Minibinder design against a polymerase beta nucleotidyltransferase domain-containing protein

The starting design is an 84-residue minibinder that lays two helices against the polymerase beta nucleotidyltransferase domain-containing protein of Candidatus Melainabacteria bacterium GWF2_37_15. All structures and binding effects described here are computed, and none is measured.

Target sequence: MTAKAEKIAEELRNSLKEREDFEGLYLYGSQAKGTQHEDSDIDIAGVFIQDVSYDREITLKVYDIDLKHDIVIDFQRVTKEQLIQNPVYFNEIKKGKYYGR

Starting design: MKKKKHKLTDEEKKARLQRIKRIIRLAYRKYEKLQKRLKPLKKAMKKGKGKKLIKSLMLEAIEDLEILEIIIAIYMMRYIEIKQ

Backbone model:
């Protein structure tokens, strides 16, 4: 896991932490496994209390960080309920590093 | 008079065009990534397994694509305005 990817994950967590519906996020995928190459995307899953799939504020906050660091965050939103009810589907996410509120 | 109070120098114009190109390029990269994510979700919907979860994931991707389209459109318009 790269220091750059961890810094970006912490920055995104800090951007979202004042939202009452935000629980934390996982940094996962190639960045978590150390298999990244220079143009690798950063895989992040945000964990929320409720479904926020329509929330454009979150999209814009992610884009601001993408632009600041000239990177692509592959951001996925999940609820706590979804993680519990779909463990196989979210297995890769749960292997990642967690950054709580 | 209804115009801006100062003209951009050639240096300022060049810097703004460079920034706009970066914004548009990044938006296209994210757009392409979302299209790739959306394709298997569409296939999963046809199979009927986990439809509630898949629908939620598809809505997320579709909303993000729409925002990226707006970003691209706005900054392409700004690029044209400065180039004139």
């Amino acid at each position: 896991m790269t220091a750059k990817a961890e810094k970006i994950a912490e920055e995104l967590r800090n951007s979202l932490k004042e939202r009452e519906d935000f629980e934390g996020l996982y940094l996962y995928g190639s960045q978590a496994k150390g298999t990244q190459h220079e143009d690798s995307d950063i895989d992040i899953a945000g964990v929320f209390i409720q479904d926020v799939s329509y929330d454009r504020e979150i999209t814009l906050k992610v884009y601001d960080i993408d632009l600041k660091h000239d990177i692509v965050i592959d951001f996925q939103r999940v609820t706590k309920e979804q993680l519990i009810q779909n463990p196989v589907y979210f297995n890769e996410i749960k292997k990642g590093k967690y950054y709580g509120r | 008079m209804k115009k801006k109070k100062h003209k951009l120098t050639d240096e300022e114009k060049k810097a703004r065009l460079q920034r706009i190109k970066r914004i548009i390029r990044l938006a296209y990269r994210k757009y392409e990534k979302l299209q790739k994510r959306l394709k298997p979700l569409k296939k999963a919907m046809k199979k009927g397994k986990g439809k509630k979860l898949i629908k939620s994931l598809m809505l997320e991707a579709i909303e993000d694509l729409e925002i990226l389209e707006i970003i691209i459109a706005i900054y392409m318009m700004r690029y044209i305005e400065i180039k004139q």

Binder helix 1 runs from target Tyr63, Asp66 and Leu67, which lie in a helix, to the strand holding target Asp74, presenting nonpolar side chains first and basic ones further along. Binder helix 2 reaches from target Tyr89 and Phe90, past target Arg77 and Arg56, back to target Tyr63, using a mixture of nonpolar and acidic side chains. Replacements always refer to the binder, and each variant is made from and compared with the best design so far.

1. K30H is predicted to destabilize the complex severely. Binder Lys30, in helix 1, lies against target Tyr63 and Val72, forms a salt bridge with target Asp66 and hydrogen bonds to the backbone of target Ile73. The histidine variant cannot be placed on the target with confidence. Shorter and mostly uncharged, histidine probably cannot serve both polar partners as lysine does.

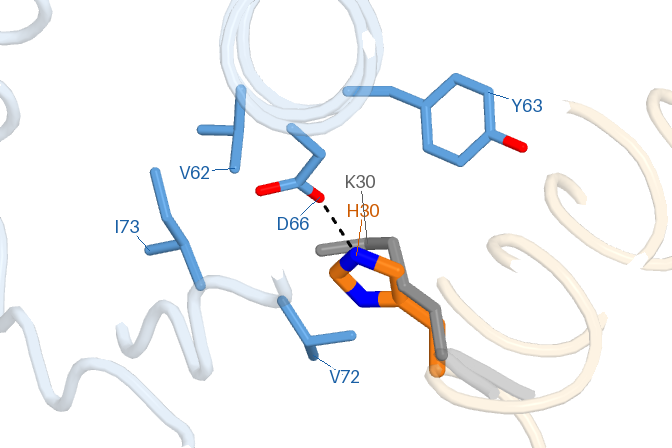
K30H beside target Val62, Tyr63, Asp66, Val72 and Ile73, with the old side chain gray, the new one orange and target residues blue. Throughout, dashed lines are the polar contacts of just the one model drawn; a bond that most other predictions lack is treated as absent in the text.

2. With L26I/K30E/I71L, predicted affinity falls sharply, and no reliable binding arrangement emerges. Binder Leu26 and Ile71 both contact target Tyr63, and their replacements remain nonpolar. K30E is the likeliest cause, since it would put a negative charge beside target Asp66, although this variant does not isolate it.

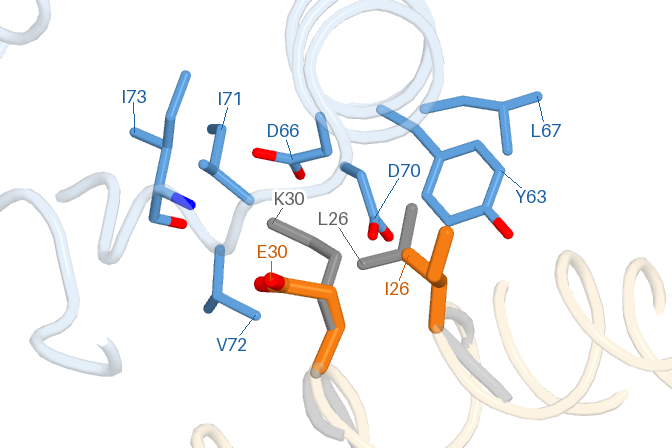
L26I and K30E, overlaid on the earlier design's pose, with target Tyr63, Asp66, Leu67 and Asp70 to Ile73.

3. R19Q/R29L/R37K/L68K is predicted to be deleterious. In helix 1, Gln19 loses a marginal contact with target Leu67, and Leu29 only grazes target Val72, where arginine rested. Binder Lys37 keeps the salt bridge to target Asp74 but lacks arginine's hydrogen bond to the backbone of target Phe75, and binder Lys33 loses its own bridge to that aspartate. Binder Lys68 still meets target Tyr63. A thinner polar network along the target strand may explain the decline.

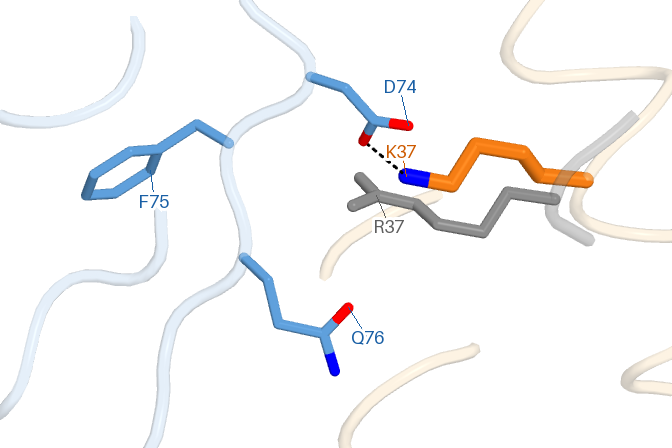
R37K beside target Asp74, Phe75 and Gln76.

4. Predicted affinity decreases steeply with K30E/L57I/E66R, whose position on the target is uncertain. In helix 2, Leu57 normally sits against target Gln76 and Tyr89, while Glu66 lies at the fringe of target Arg56. An arginine there could repel its neighbor, but the charge reversal at binder position 30 is again the main suspect.

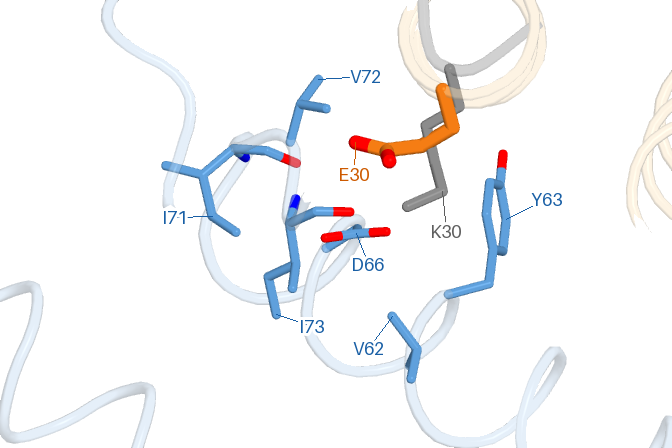
K30E, overlaid on the earlier design's pose, with target Val62, Tyr63, Asp66 and Ile71 to Ile73.

5. L26A/A27E/K30A/L68F is predicted to be highly deleterious and yields no dependable model of the complex. All the original residues contact target Tyr63. The alanines remove nonpolar surface and lysine's polar bonds, while glutamate and phenylalanine add charge and bulk near the ring. Any of these could contribute.

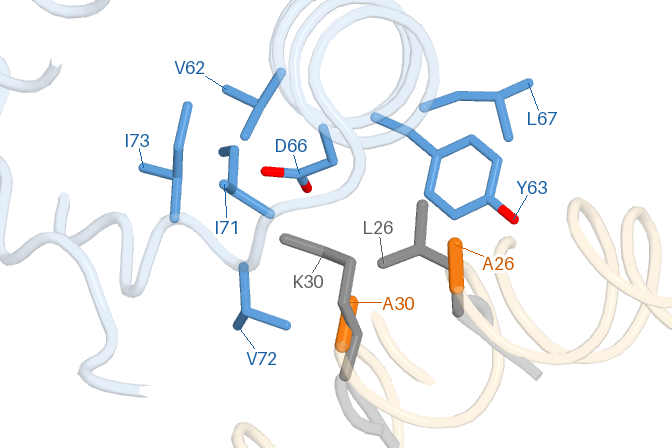
K30A and L26A, overlaid on the earlier design's pose, with target Val62, Tyr63, Asp66, Leu67 and Ile71 to Ile73.

6. L68A is predicted to stabilize the complex and is carried forward. Leucine at this helix 2 position presses against target Tyr63, whereas alanine hardly reaches it. Binder Ile23 loses its backbone hydrogen bond to that tyrosine, and binder Ala27 draws away from it. These losses do not explain the gain, though a smaller side chain may relieve crowding around the ring.

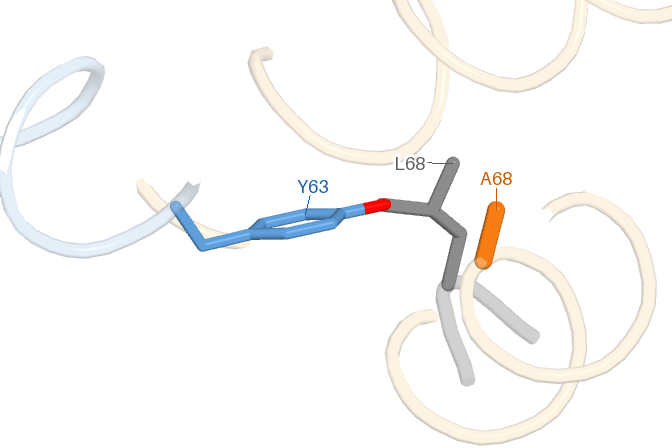
L68A beside target Tyr63.

7. L53E/A68L/I70E is predicted to destabilize the complex greatly, leaving its geometry unresolved. Binder Leu53, in helix 2, nestles among target Gln82, Asn86, Tyr89 and Phe90, where a carboxylate would probably be costly to bury. A68L also undoes the previous gain, while I70E alters a residue that only skims target Arg56. L53E is the most plausible source of so large a loss.

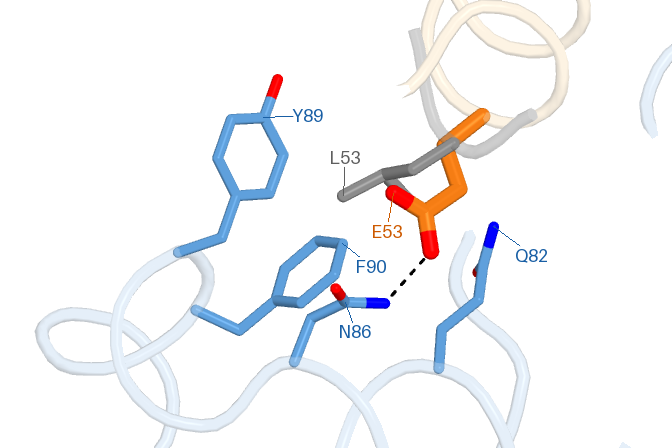
L53E among target Gln82, Asn86, Tyr89 and Phe90.

8. Predicted affinity rises with L26I/I54Y/E63L, which becomes the best design so far. Binder Ile26 keeps leucine's contacts with target Tyr63, Asp66 and Leu67 and adds target Val72. Binder Tyr54 rests on target Tyr89, as isoleucine did. Binder Leu63 stays against target Tyr54 and trades a salt bridge with target Arg56 for nonpolar contact. Elsewhere, binder Lys33 gains a salt bridge to target Asp74, and binder Ser56 a hydrogen bond to target Asp51. A closer nonpolar fit may help, but no single replacement can be credited.

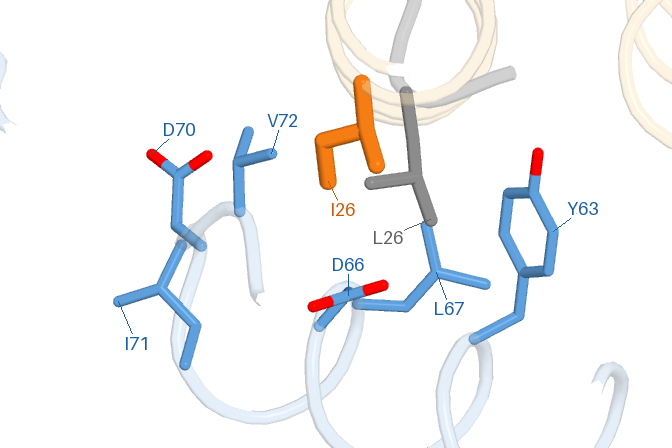
L26I beside target Tyr63, Asp66, Leu67 and Asp70 to Val72.

9. L57R is predicted to be neutral and is not kept. Binder Leu57 contacts target Tyr89, while arginine instead hydrogen bonds to target Gln76 and the backbone of target Arg77. The new polar bonds appear to offset the lost nonpolar contact without exceeding it.

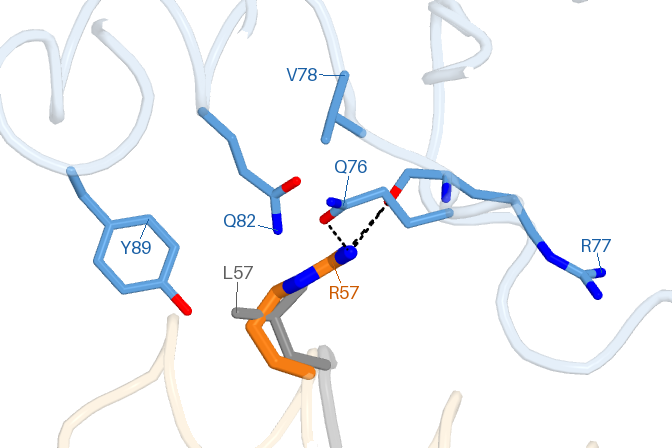
L57R with target Gln76, Arg77, Val78, Gln82 and Tyr89.

10. K30E/E60S/D64N brings a large decrease in predicted affinity, and the binder finds no well-defined placement. In helix 2, Glu60 and Asp64 both form salt bridges with target Arg77. Glu60 also hydrogen bonds to that arginine's backbone, and Asp64 to target Thr59. Both charges disappear here along with binder Lys30, so the cost of each cannot be separated.

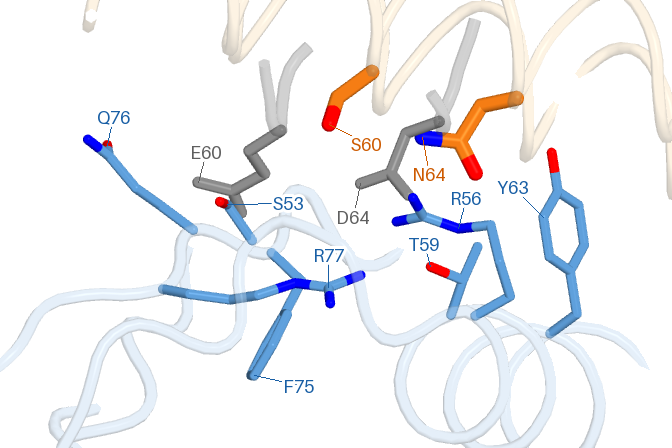
E60S and D64N, overlaid on the earlier design's pose, with target Ser53, Arg56, Thr59, Tyr63 and Phe75 to Arg77.

11. I67F leaves predicted affinity essentially unchanged and is set aside. Binder Ile67, in helix 2, lies against target Arg56, Thr59 and Tyr63, and phenylalanine extends this to target Leu60. Meanwhile, binder Lys30 loses contact with target Val72, and binder Ser56 its bond to target Asp51. The site seems to have room for a ring without rewarding it.

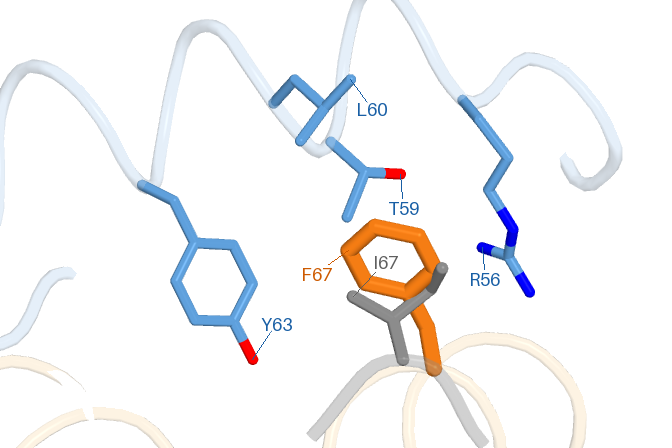
I67F beside target Arg56, Thr59, Leu60 and Tyr63.

12. I67M is likewise predicted to be neutral, so isoleucine stays. Methionine keeps contact with target Arg56 and Thr59 but leaves target Tyr63, and binder Glu66 gains a salt bridge to target Arg56. Position 67 appears to accept nonpolar side chains of quite different shapes.

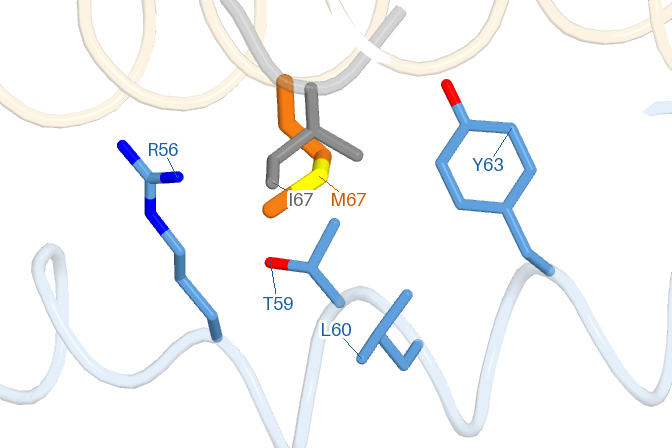
I67M beside target Arg56, Thr59, Leu60 and Tyr63.

13. For I23A/R25I/L41N/L63F, predicted affinity falls a long way. Binder Ala23 still contacts target Leu67 and gains a backbone hydrogen bond to target Tyr63, but R25I removes a salt bridge to target Asp70, and L41N a faint contact with target Tyr89. Binder Phe63 keeps target Tyr54 and loses target Arg56. Binder Ile26 also parts from target Val72, and binder Lys33 loses its bridge to target Asp74. The damage may be cumulative across both helices.

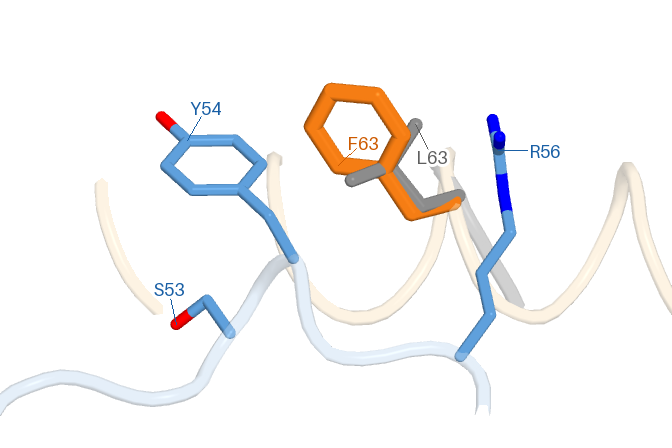
L63F beside target Ser53, Tyr54 and Arg56.

14. I26F is predicted to be strongly deleterious. Binder Ile26 fits among target Tyr63, Asp66, Leu67 and Val72. Phenylalanine keeps the leucine and valine contacts but shifts toward target Asp70 and Ile71, abandoning target Tyr63 and Asp66. The ring is probably too bulky for a site that accommodates leucine or isoleucine.

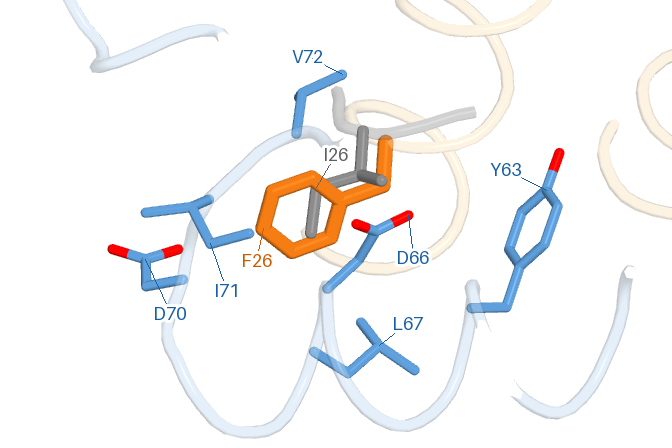
I26F beside target Tyr63, Asp66, Leu67 and Asp70 to Val72.

15. A27V/L53T/L59F is predicted to destabilize the complex substantially. Binder Val27 makes fuller contact with target Tyr63 than alanine did, and binder Phe59 meets target Tyr54 where leucine met target Ser53. Binder Thr53 gains a hydrogen bond to target Asn86 but loses target Tyr89, while binder Ile26 and Lys30 both leave target Val72. As in variant 7, a polar residue at position 53 may suit the aromatic patch poorly, though added bulk elsewhere could also be responsible.

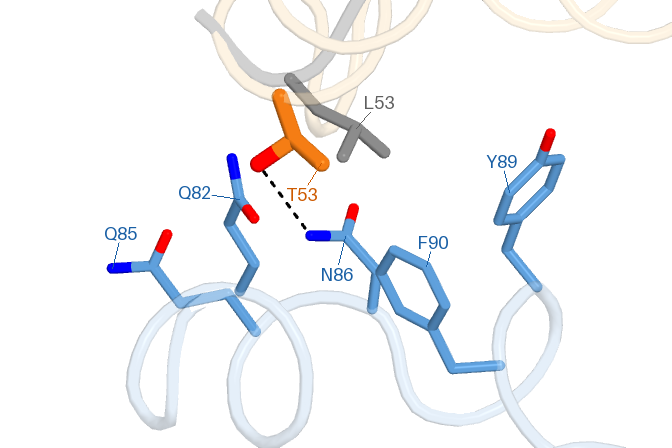
L53T among target Gln82, Gln85, Asn86, Tyr89 and Phe90.

16. With S56D, predicted affinity holds about level, and serine is retained. Binder Ser56, in helix 2, hydrogen bonds to target Asp51. Aspartate gives up this bond and only brushes target Ser53 and Gln82, while binder Arg22 gains a salt bridge to target Asp70. The serine's bond seems dispensable.

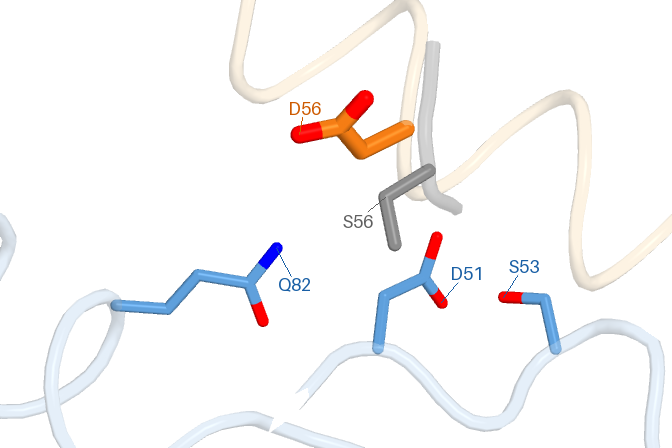
S56D near target Asp51, Ser53 and Gln82.

17. K51N/L59A/D64N/I70E is predicted to be beneficial and is carried forward. Binder position 51, in a loop, stays clear of the target, and binder Ala59 retains only a trace of leucine's contact with target Ser53. Binder Asn64 keeps the hydrogen bond to target Thr59 and exchanges the salt bridge with target Arg77 for a hydrogen bond. Binder Glu70 forms a new salt bridge with target Arg56, and binder Arg37 and Glu60 gain hydrogen bonds to target Gln76. These polar additions may underlie the gain, although none is isolated. The result also suggests that D64N and I70E were not the main problems in variants 10 and 7.

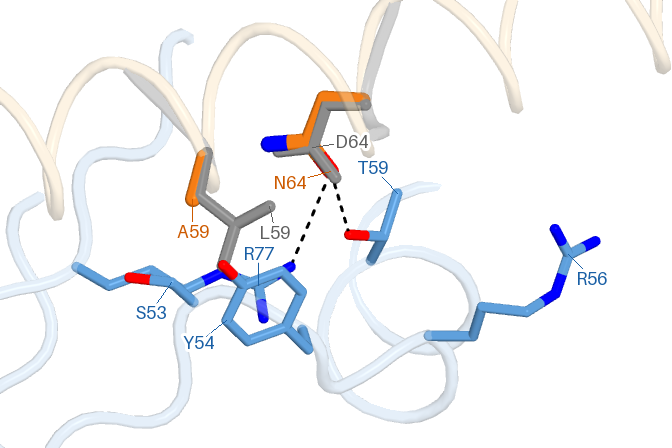
D64N and L59A with target Ser53, Tyr54, Arg56, Thr59 and Arg77.

Variant 17 is the best design overall. It carries L26I/K51N/I54Y/L59A/E63L/D64N/L68A/I70E, its interface is modelled with confidence, and its predicted affinity is far higher than that of the starting design.

Final design: MKKKKHKLTDEEKKARLQRIKRIIRIAYRKYEKLQKRLKPLKKAMKKGKGNKLYKSLMAEAILNLEIAEEIIAIYMMRYIEIKQ

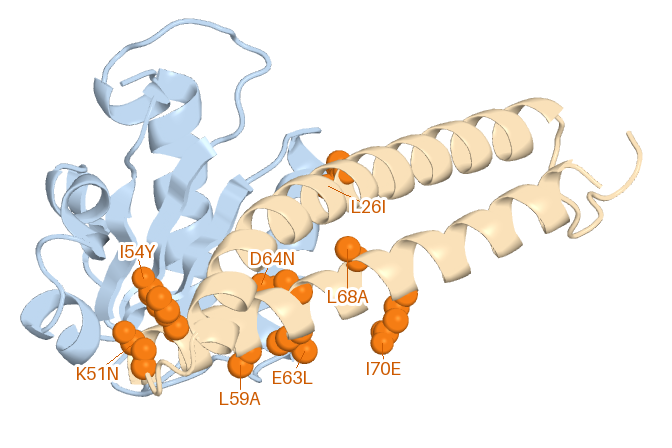
The final complex, with the target pale blue, the binder pale orange and the side chains that differ from the start shown as orange spheres.

On binder helix 1, the predictions favor lysine at position 30, spanning target Asp66 and the backbone of target Ile73. Every variant without it suffers a large predicted loss, including one with no other change. Position 26 suits isoleucine or leucine against target Tyr63 and Leu67. The better designs also keep basic residues at positions 25, 33 and 37, facing target Asp70, Asp41 and Asp74, though these are never tested singly.

On binder helix 2, the predictions favor leucine at position 53 against target Tyr89 and Phe90, and a small residue at position 68 beside target Tyr63. The best design meets target Arg77 with Glu60 and Asn64, and target Arg56 with Leu63, Ile67 and Glu70, although the individual value of most of these is uncertain. Positions 56, 57 and 67 tolerate the alternatives tried.

The clearest things to avoid are replacing binder Lys30 and placing phenylalanine at position 26. Combined replacements also argue, less firmly, against polar residues at position 53, removing basic residues from helix 1 and adding bulk at positions 27 and 68 around target Tyr63.